Designing a nanobody against a bacterial DUF7662 domain-containing protein

A histidine on one of the target's helices is the landmark of this site, with a leucine beside it and acidic residues a turn away. The target is a bacterial DUF7662 domain-containing protein, and the binder is a nanobody. All structures and outcomes here come from computation, not from laboratory measurement.

Target sequence: MGKYGLLADYLRHAASPVSMTFDEIDHLVGGLPASARRHRAWWANEADGRHVQARAWVQAGWRVGDVSLTQERVRFARASATDA

Starting nanobody: QVQLVESGGGLVQAGGSLRLSCAASGFTISDYINRWYRQAPGKEREWVAAIMDRSSSTYYADSVKGRFTISRDNAKNTVYLQMNSLKPEDTAVYYCNVLRLGPGGRIDDYWGQGTQVTVSA

In silico complex, binder last:
């Protein structure tokens, strides 16, 4: 869980959707790794053992809907109970 | 005019306890995520603990989980870090921090001056 639990908790109490800059996430989790700023794949919604960050938001019922490396922004949305 | 003043640091023997305080002025601490960080000489600053603004849920780094407790007293506008079972590895300057992610992408991220904690073997 670690520092990404802070992001998961933030999302749990937010209204969907949430748009956040990389700097906002960096401040919230206490350090965003360089790979998060360089690679779209870092933000993938894969909750396997390799992406501890994705596990945090996916297990909280959220998913990344859009990411822009050039604008340094990401948008999270709740996974609906009826979401296919 | 946000101010954070840490206190309660000092010298303690391994196995001992200390309680750090962070007194806030110029804002209401419960509107912010309240955190503790520490920095040992020659090392990067590391996150230690947080108490969330909305949920009041608490989170800890693995290295301190079960030994440290963060808490908040809204009436005194003060955040605490209770440090039990202290180890020499806990020796560091401890910093209080507050964070608010405001509208329009505003980030309010403020730091105290730090308080020294020294744990002798």
């Amino acid at each position: 869980m670690g520092k990404y639990g802070l992001l998961a908790d933030y999302l749990r109490h937010a209204a969907s959707p949430v748009s956040m800059t990389f700097d906002e996430i960096d401040h919230l989790v206490g350090g965003l790794p360089a790979s998060a700023r360089r690679h779209r794949a870092w933000w993938a919604n894969e909750a396997d053992g390799r992406h501890v960050q994705a596990r945090a938001w996916v297990q909280a019922g959220w998913r990344v809907g859009d990411v822009s490396l050039t604008q340094e922004r990401v948008r999270f949305a709740r996974a609906s109970a009826t979401d296919a | 005019q946000v101010q954070l003043v840490e206190s309660g640091g000092g010298l303690v023997q391994a196995g001992g306890s200390l309680r750090l305080s962070c007194a806030a002025s110029g804002f209401t601490i419960s509107d912010y995520i309240n955190r503790w960080y520490r920095q040992a000489p020659g090392k990067e600053r590391e996150w230690v603990a947080a108490i969330m603004d909305r949920s009041s849920s608490t989170y800890y780094a693995d290295s301190v989980k079960g030994r440290f407790t963060i808490s908040r007293d809204n009436a005194k506008n003060t955040v605490y870090l209770q440090m039990n079972s202290l180890k020499p590895e806990d020796t560091a300057v401890y910093y209080c921090n507050v964070l608010r992610l405001g509208p329009g992408g505003r980030i309010d991220d403020y730091w105290g001056q730090g308080t020294q904690v020294t744990v002798s073997a």

Numbering runs sequentially along each chain, rather than by an antibody scheme. Each trial makes replacements in the nanobody and is compared with the parent sequence, the best design up to that point.

1. If we swap in Ser57Phe in CDR2, does the binder hold the target any differently? Result: Not really; predicted binding is about the same. Serine only grazes target Asp9, and so does phenylalanine, whose ring finds no new surface to cover. The parent sequence stays.

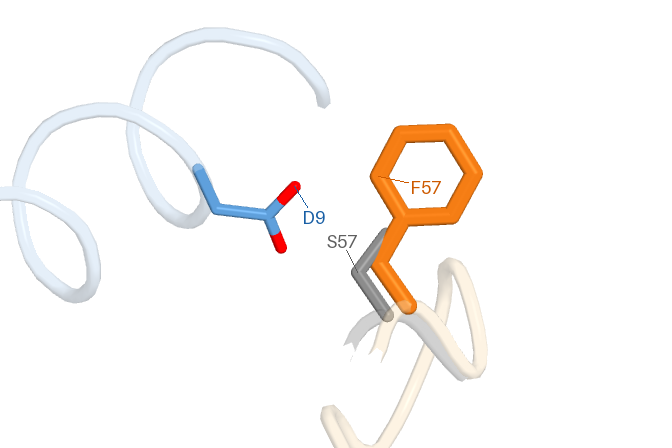
Ser57Phe beside target Asp9, with the old side chain gray, the new one orange and the target's residues blue. In every panel, a dashed line is a polar contact in that particular model; some don't hold up in repeat predictions, and the text doesn't count them.

2. If Arg54His were made in CDR2, would the binder lose its grip? Result: No, its modelled grip stays about the same. Arginine lies against target His13 and hydrogen-bonds to its backbone. Histidine also lies there and bonds to both His13 and target Asp9, perhaps an even trade. It is not kept.

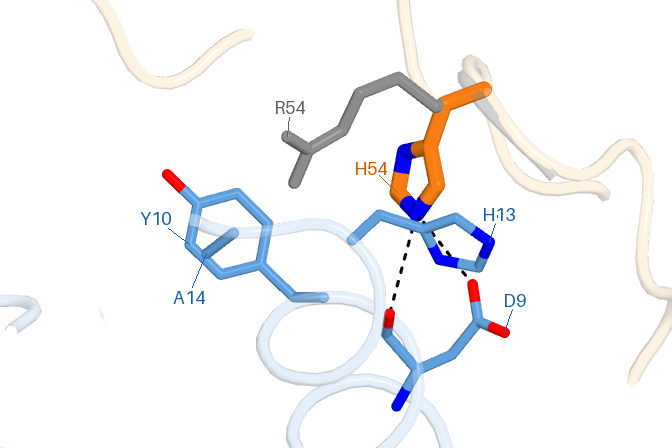
Arg54His with target Asp9, Tyr10, His13 and Ala14.

3. Is Ala50Gly in CDR2 worth synthesizing for tighter binding? Result: Probably not; predicted binding looks unchanged. The alanine methyl touches target Leu6, and glycine gives up that contact, which apparently contributes little. Alanine stays.

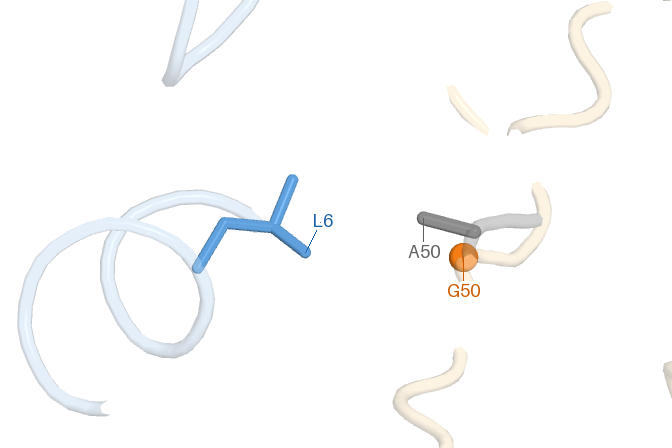
Ala50Gly near target Leu6.

4. With Ser57Asn in CDR2 and Leu101Phe in CDR3 together, does the binder hold on any differently? Result: Yes, it is predicted to hold on better. Asparagine hydrogen-bonds to target Asp9, which serine merely brushed. Phenylalanine keeps leucine's contacts with target Tyr10, Glu24 and Leu28 and also reaches Met20, as suits a larger ring on a mostly nonpolar patch. Either replacement or both could be responsible, and the pair enters the parent sequence.

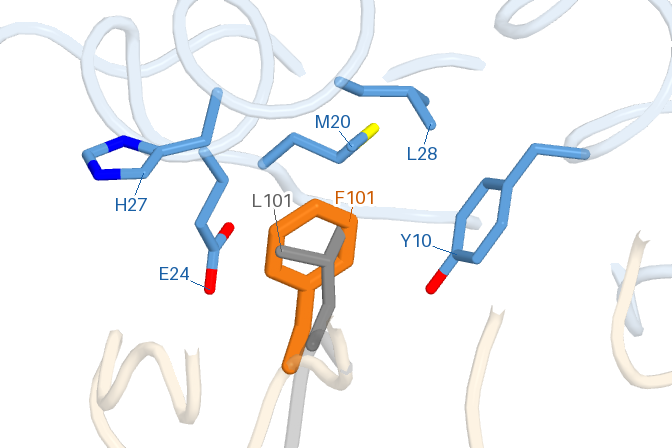
Leu101Phe among target Tyr10, Met20, Glu24, His27 and Leu28.

5. Would Ser55Glu in CDR2 cost the binder its grip? Result: Yes, its grip is expected to loosen. Serine hydrogen-bonds to target Asp9 and rests against His13. Glutamate stays against His13 and bonds to it, but loses Asp9, while binder Met52 slips off target Tyr10. A likely reason is that a carboxylate cannot donate a hydrogen bond as serine's hydroxyl does. Serine stays.

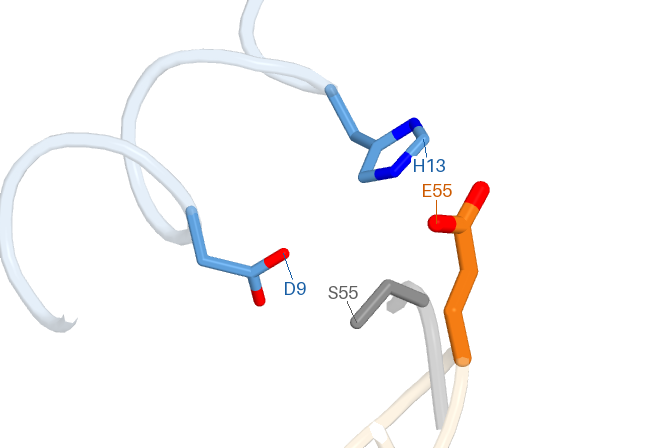
Ser55Glu with target Asp9 and His13.

6. Is Arg54His worth making in the current parent sequence? Result: No, it is predicted to bind worse. Arginine's backbone bond and packing at target His13 disappear, and this time histidine forms no lasting contact in exchange. The replacement seems tolerable only when it finds partners, as in trial 2. Arginine is retained.

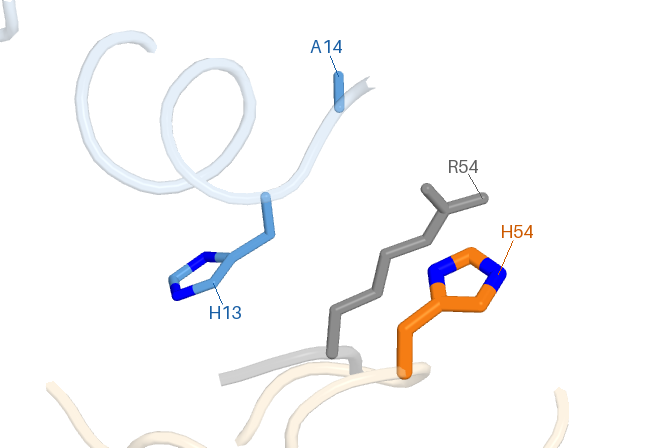
Arg54His near target His13 and Ala14.

7. If we swap in Gly102Lys in CDR3, does the hold change? Result: Not really; the computed hold is much as before. Glycine has no stable contact, and lysine only skims target Glu24, forming no salt bridge despite their opposite charges. The parent sequence is unchanged.

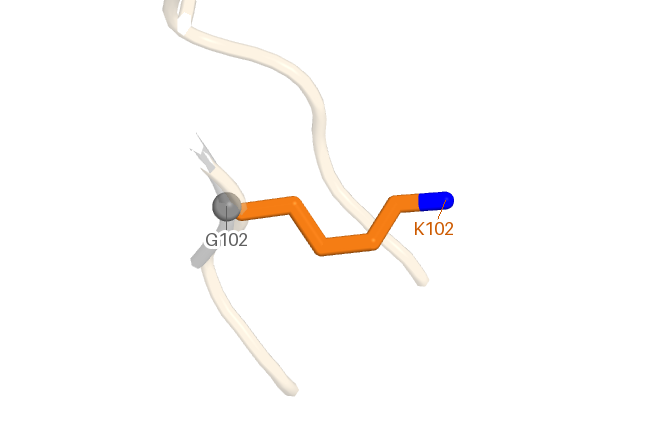
Gly102Lys, with no target residue close enough to be drawn.

8. If Leu99Ile were made in CDR3, would the binder lose grip? Result: Yes, the modelled grip loosens. Leucine sits against target His27 and Leu28, whereas isoleucine reaches only His27. Binder Asp109 also loses its hydrogen bond to His27, and binder Ala50 its contact with target Leu6. Branching nearer the backbone probably fits this spot less well, so leucine remains.

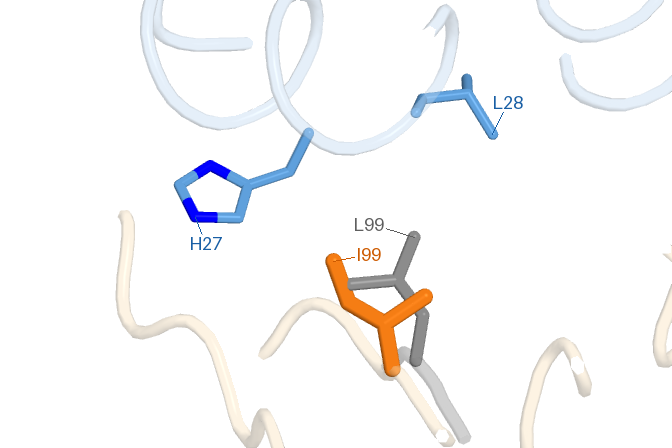
Leu99Ile with target His27 and Leu28.

9. Is Gly105His in CDR3 worth synthesizing for tighter binding? Result: Yes, likely worth it, as predicted binding improves. Glycine hardly meets target Glu24. Histidine packs against it, hydrogen-bonds to it and extends to Ser19 and Thr21 on a target strand. A ring that can donate a hydrogen bond appears well matched to this polar edge, and His105 joins the parent sequence.

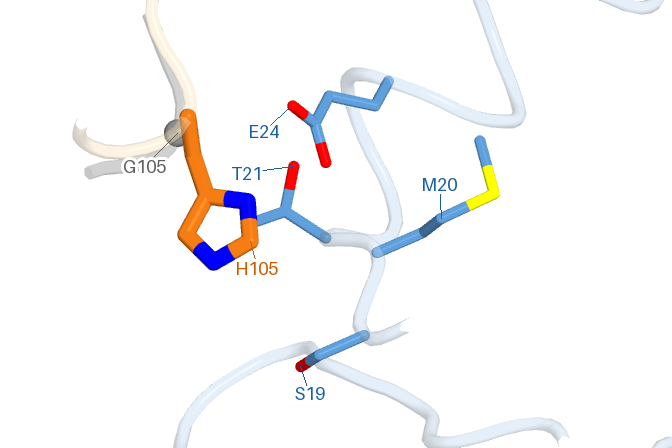
Gly105His with target Ser19, Met20, Thr21 and Glu24.

10. If we swap in Asn57Ser and His105Gly together, does the binder hold on any differently? Result: Yes, its predicted hold is far weaker. Position 57 loses its bond to target Asp9, and position 105 gives up Ser19, Thr21 and the bond to Glu24. Binder Arg54 also stops packing against target His13. Trial 9 supports a role for His105, and the size of the drop hints that Asn57 matters too, although it is not isolated. Both are retained.

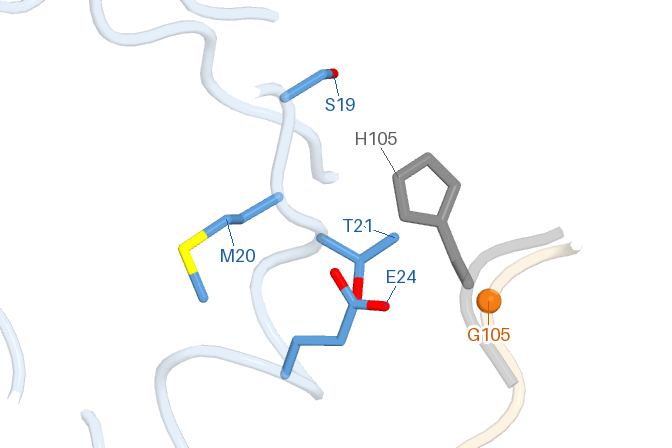
His105Gly with target Ser19, Met20, Thr21 and Glu24.

11. Would the binder lose grip with Ser55Asp? Result: Yes, its grip is expected to loosen. Aspartate bonds to target His13, but replaces serine's hydrogen bond to target Asp9 with a nearby like charge. Binder Asn57 loses its own bond to Asp9, and binder Met52 leaves target Tyr10. Together with trial 5, this suggests that acids are poor neighbors for Asp9. Serine stays.

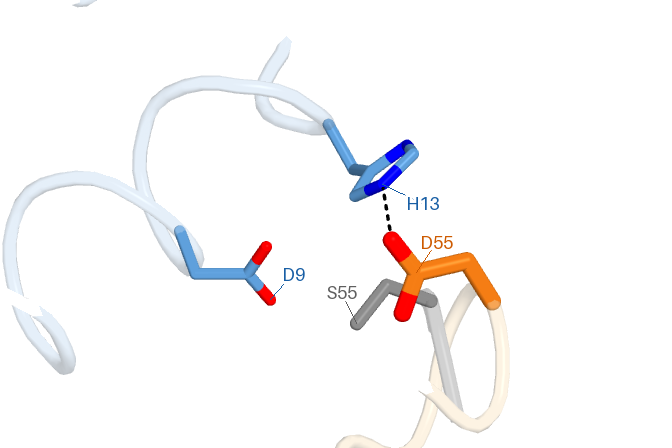
Ser55Asp with target Asp9 and His13.

12. Is Ile107Phe in CDR3 worth making for tighter binding? Result: No, it is predicted to bind far worse. Isoleucine lies across target Asp23, Glu24 and His27, while phenylalanine keeps only Glu24 and His27. The flat ring may sit poorly on this helix face, though the lost contact hardly explains so large a drop. Isoleucine remains.

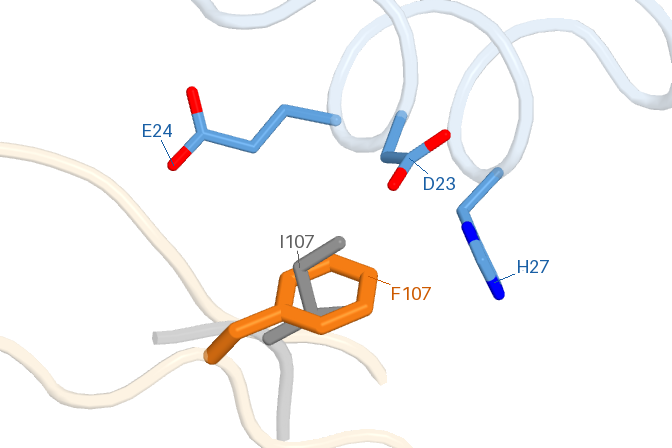
Ile107Phe with target Asp23, Glu24 and His27.

13. If we swap in Phe101Tyr, does the hold change? Result: Yes, the binder loses hold in the prediction. Tyrosine keeps target Tyr10, Met20 and Glu24 and adds a hydrogen bond to the Glu24 backbone, but lets go of Leu28. Leucine and phenylalanine both touch Leu28, so that nonpolar contact may be worth more than the new bond. Phenylalanine stays.

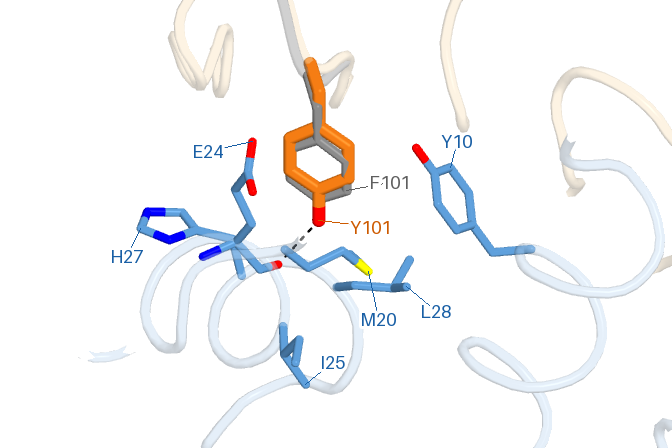
Phe101Tyr among target Tyr10, Met20, Glu24, Ile25, His27 and Leu28.

14. If Ala50Thr and Ile107Phe were made together, would the binder lose grip? Result: Yes, the computed grip loosens. Threonine packs against target Leu6, which alanine only brushes in this parent sequence, while phenylalanine again misses target Asp23. The loss is smaller than with Ile107Phe alone, so threonine may compensate in part. Neither is carried forward.

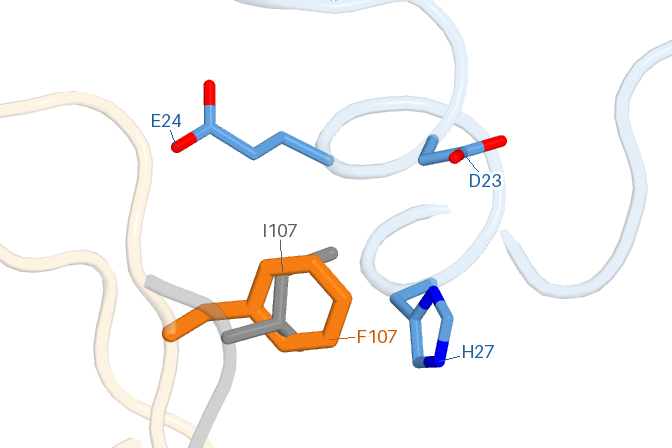
Ile107Phe, from the paired replacement, with target Asp23, Glu24 and His27.

15. Is Ile33Leu in CDR1 worth synthesizing for tighter binding? Result: Probably not; modelled binding looks unchanged. Isoleucine lightly touches target Tyr10 and Leu28, and leucine just grazes Leu28, so this position seems peripheral. New contacts from binder Trp47 and Tyr59 to target Met1 bring no evident benefit. Isoleucine is kept.

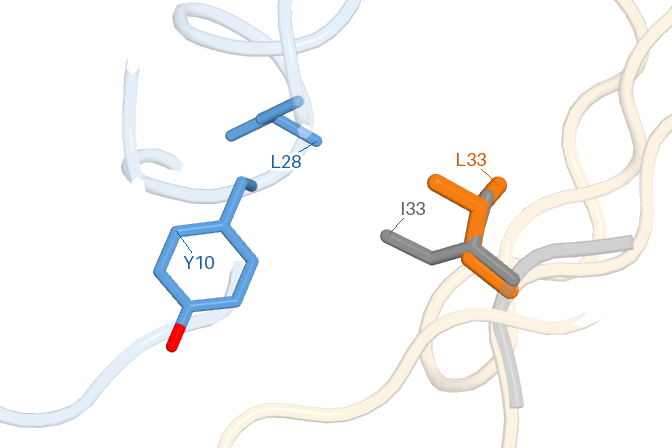
Ile33Leu near target Tyr10 and Leu28.

16. If we swap in Arg35Lys in CDR1, does the binder hold on any differently? Result: Yes, it is predicted to hold on better. In the parent sequence, arginine hydrogen-bonds to the backbone of target His27; lysine bonds to the backbones of both His27 and Leu28. The binder's framework gains contacts too, Tyr37 with target Gly30 and Trp47 with target Lys3 and Leu6. The starting design's arginine also reached both backbones, so the benefit may lie partly in the smaller amine letting the framework settle closer. Lys35 is kept.

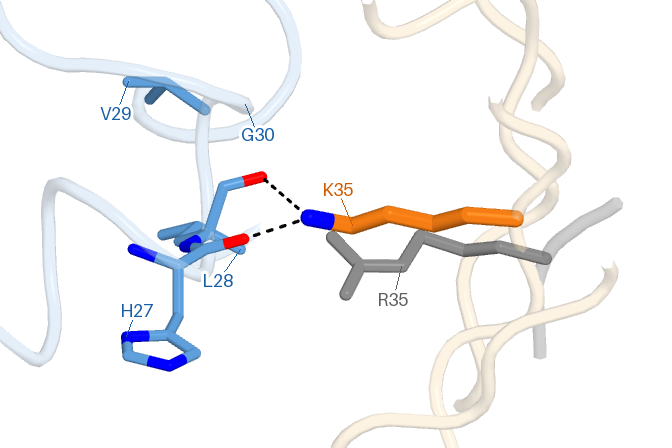
Arg35Lys with target His27, Leu28, Val29 and Gly30.

The best design overall carries Arg35Lys, Ser57Asn, Leu101Phe and Gly105His. It is predicted to bind far better than the starting nanobody, and its interface is modelled with confidence.

Final nanobody: QVQLVESGGGLVQAGGSLRLSCAASGFTISDYINKWYRQAPGKEREWVAAIMDRSSNTYYADSVKGRFTISRDNAKNTVYLQMNSLKPEDTAVYYCNVLRFGPGHRIDDYWGQGTQVTVSA

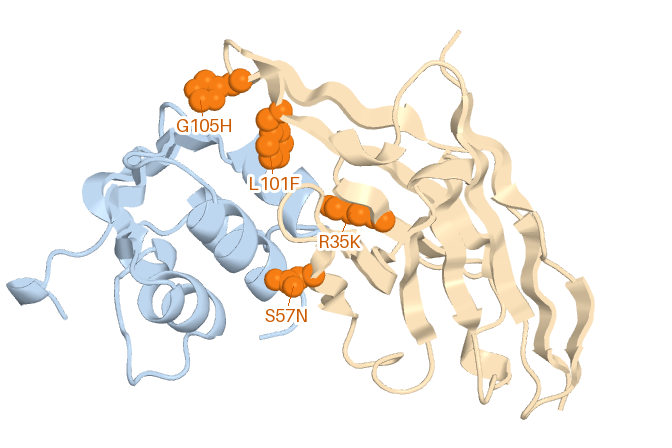
The whole final complex, with the target pale blue, the binder pale orange and the side chains that differ from the start as orange spheres.

What does this target want from a binder? The predictions favor well-fitted nonpolar side chains around target His27 and Leu28: leucine at binder position 99, isoleucine at 107, and phenylalanine at 101 (introduced together with Asn57), which extends to target Tyr10 and Met20. They also favor hydrogen-bond donors: lysine at 35 for the backbone at the helix end, histidine at 105 for target Glu24, arginine at 54 for the His13 backbone, and neutral Ser55 and Asn57 for Asp9. Binder Trp47, Met52 and Tyr59 cover target Leu6 throughout the final model, though none is varied here.

The predictions argue against acids at 55, isoleucine at 99, tyrosine at 101, phenylalanine at 107 and, in the later background, histidine at 54. Leucine at 33, glycine at 50, phenylalanine at 57 and lysine at 102 make little computed difference where they are tried.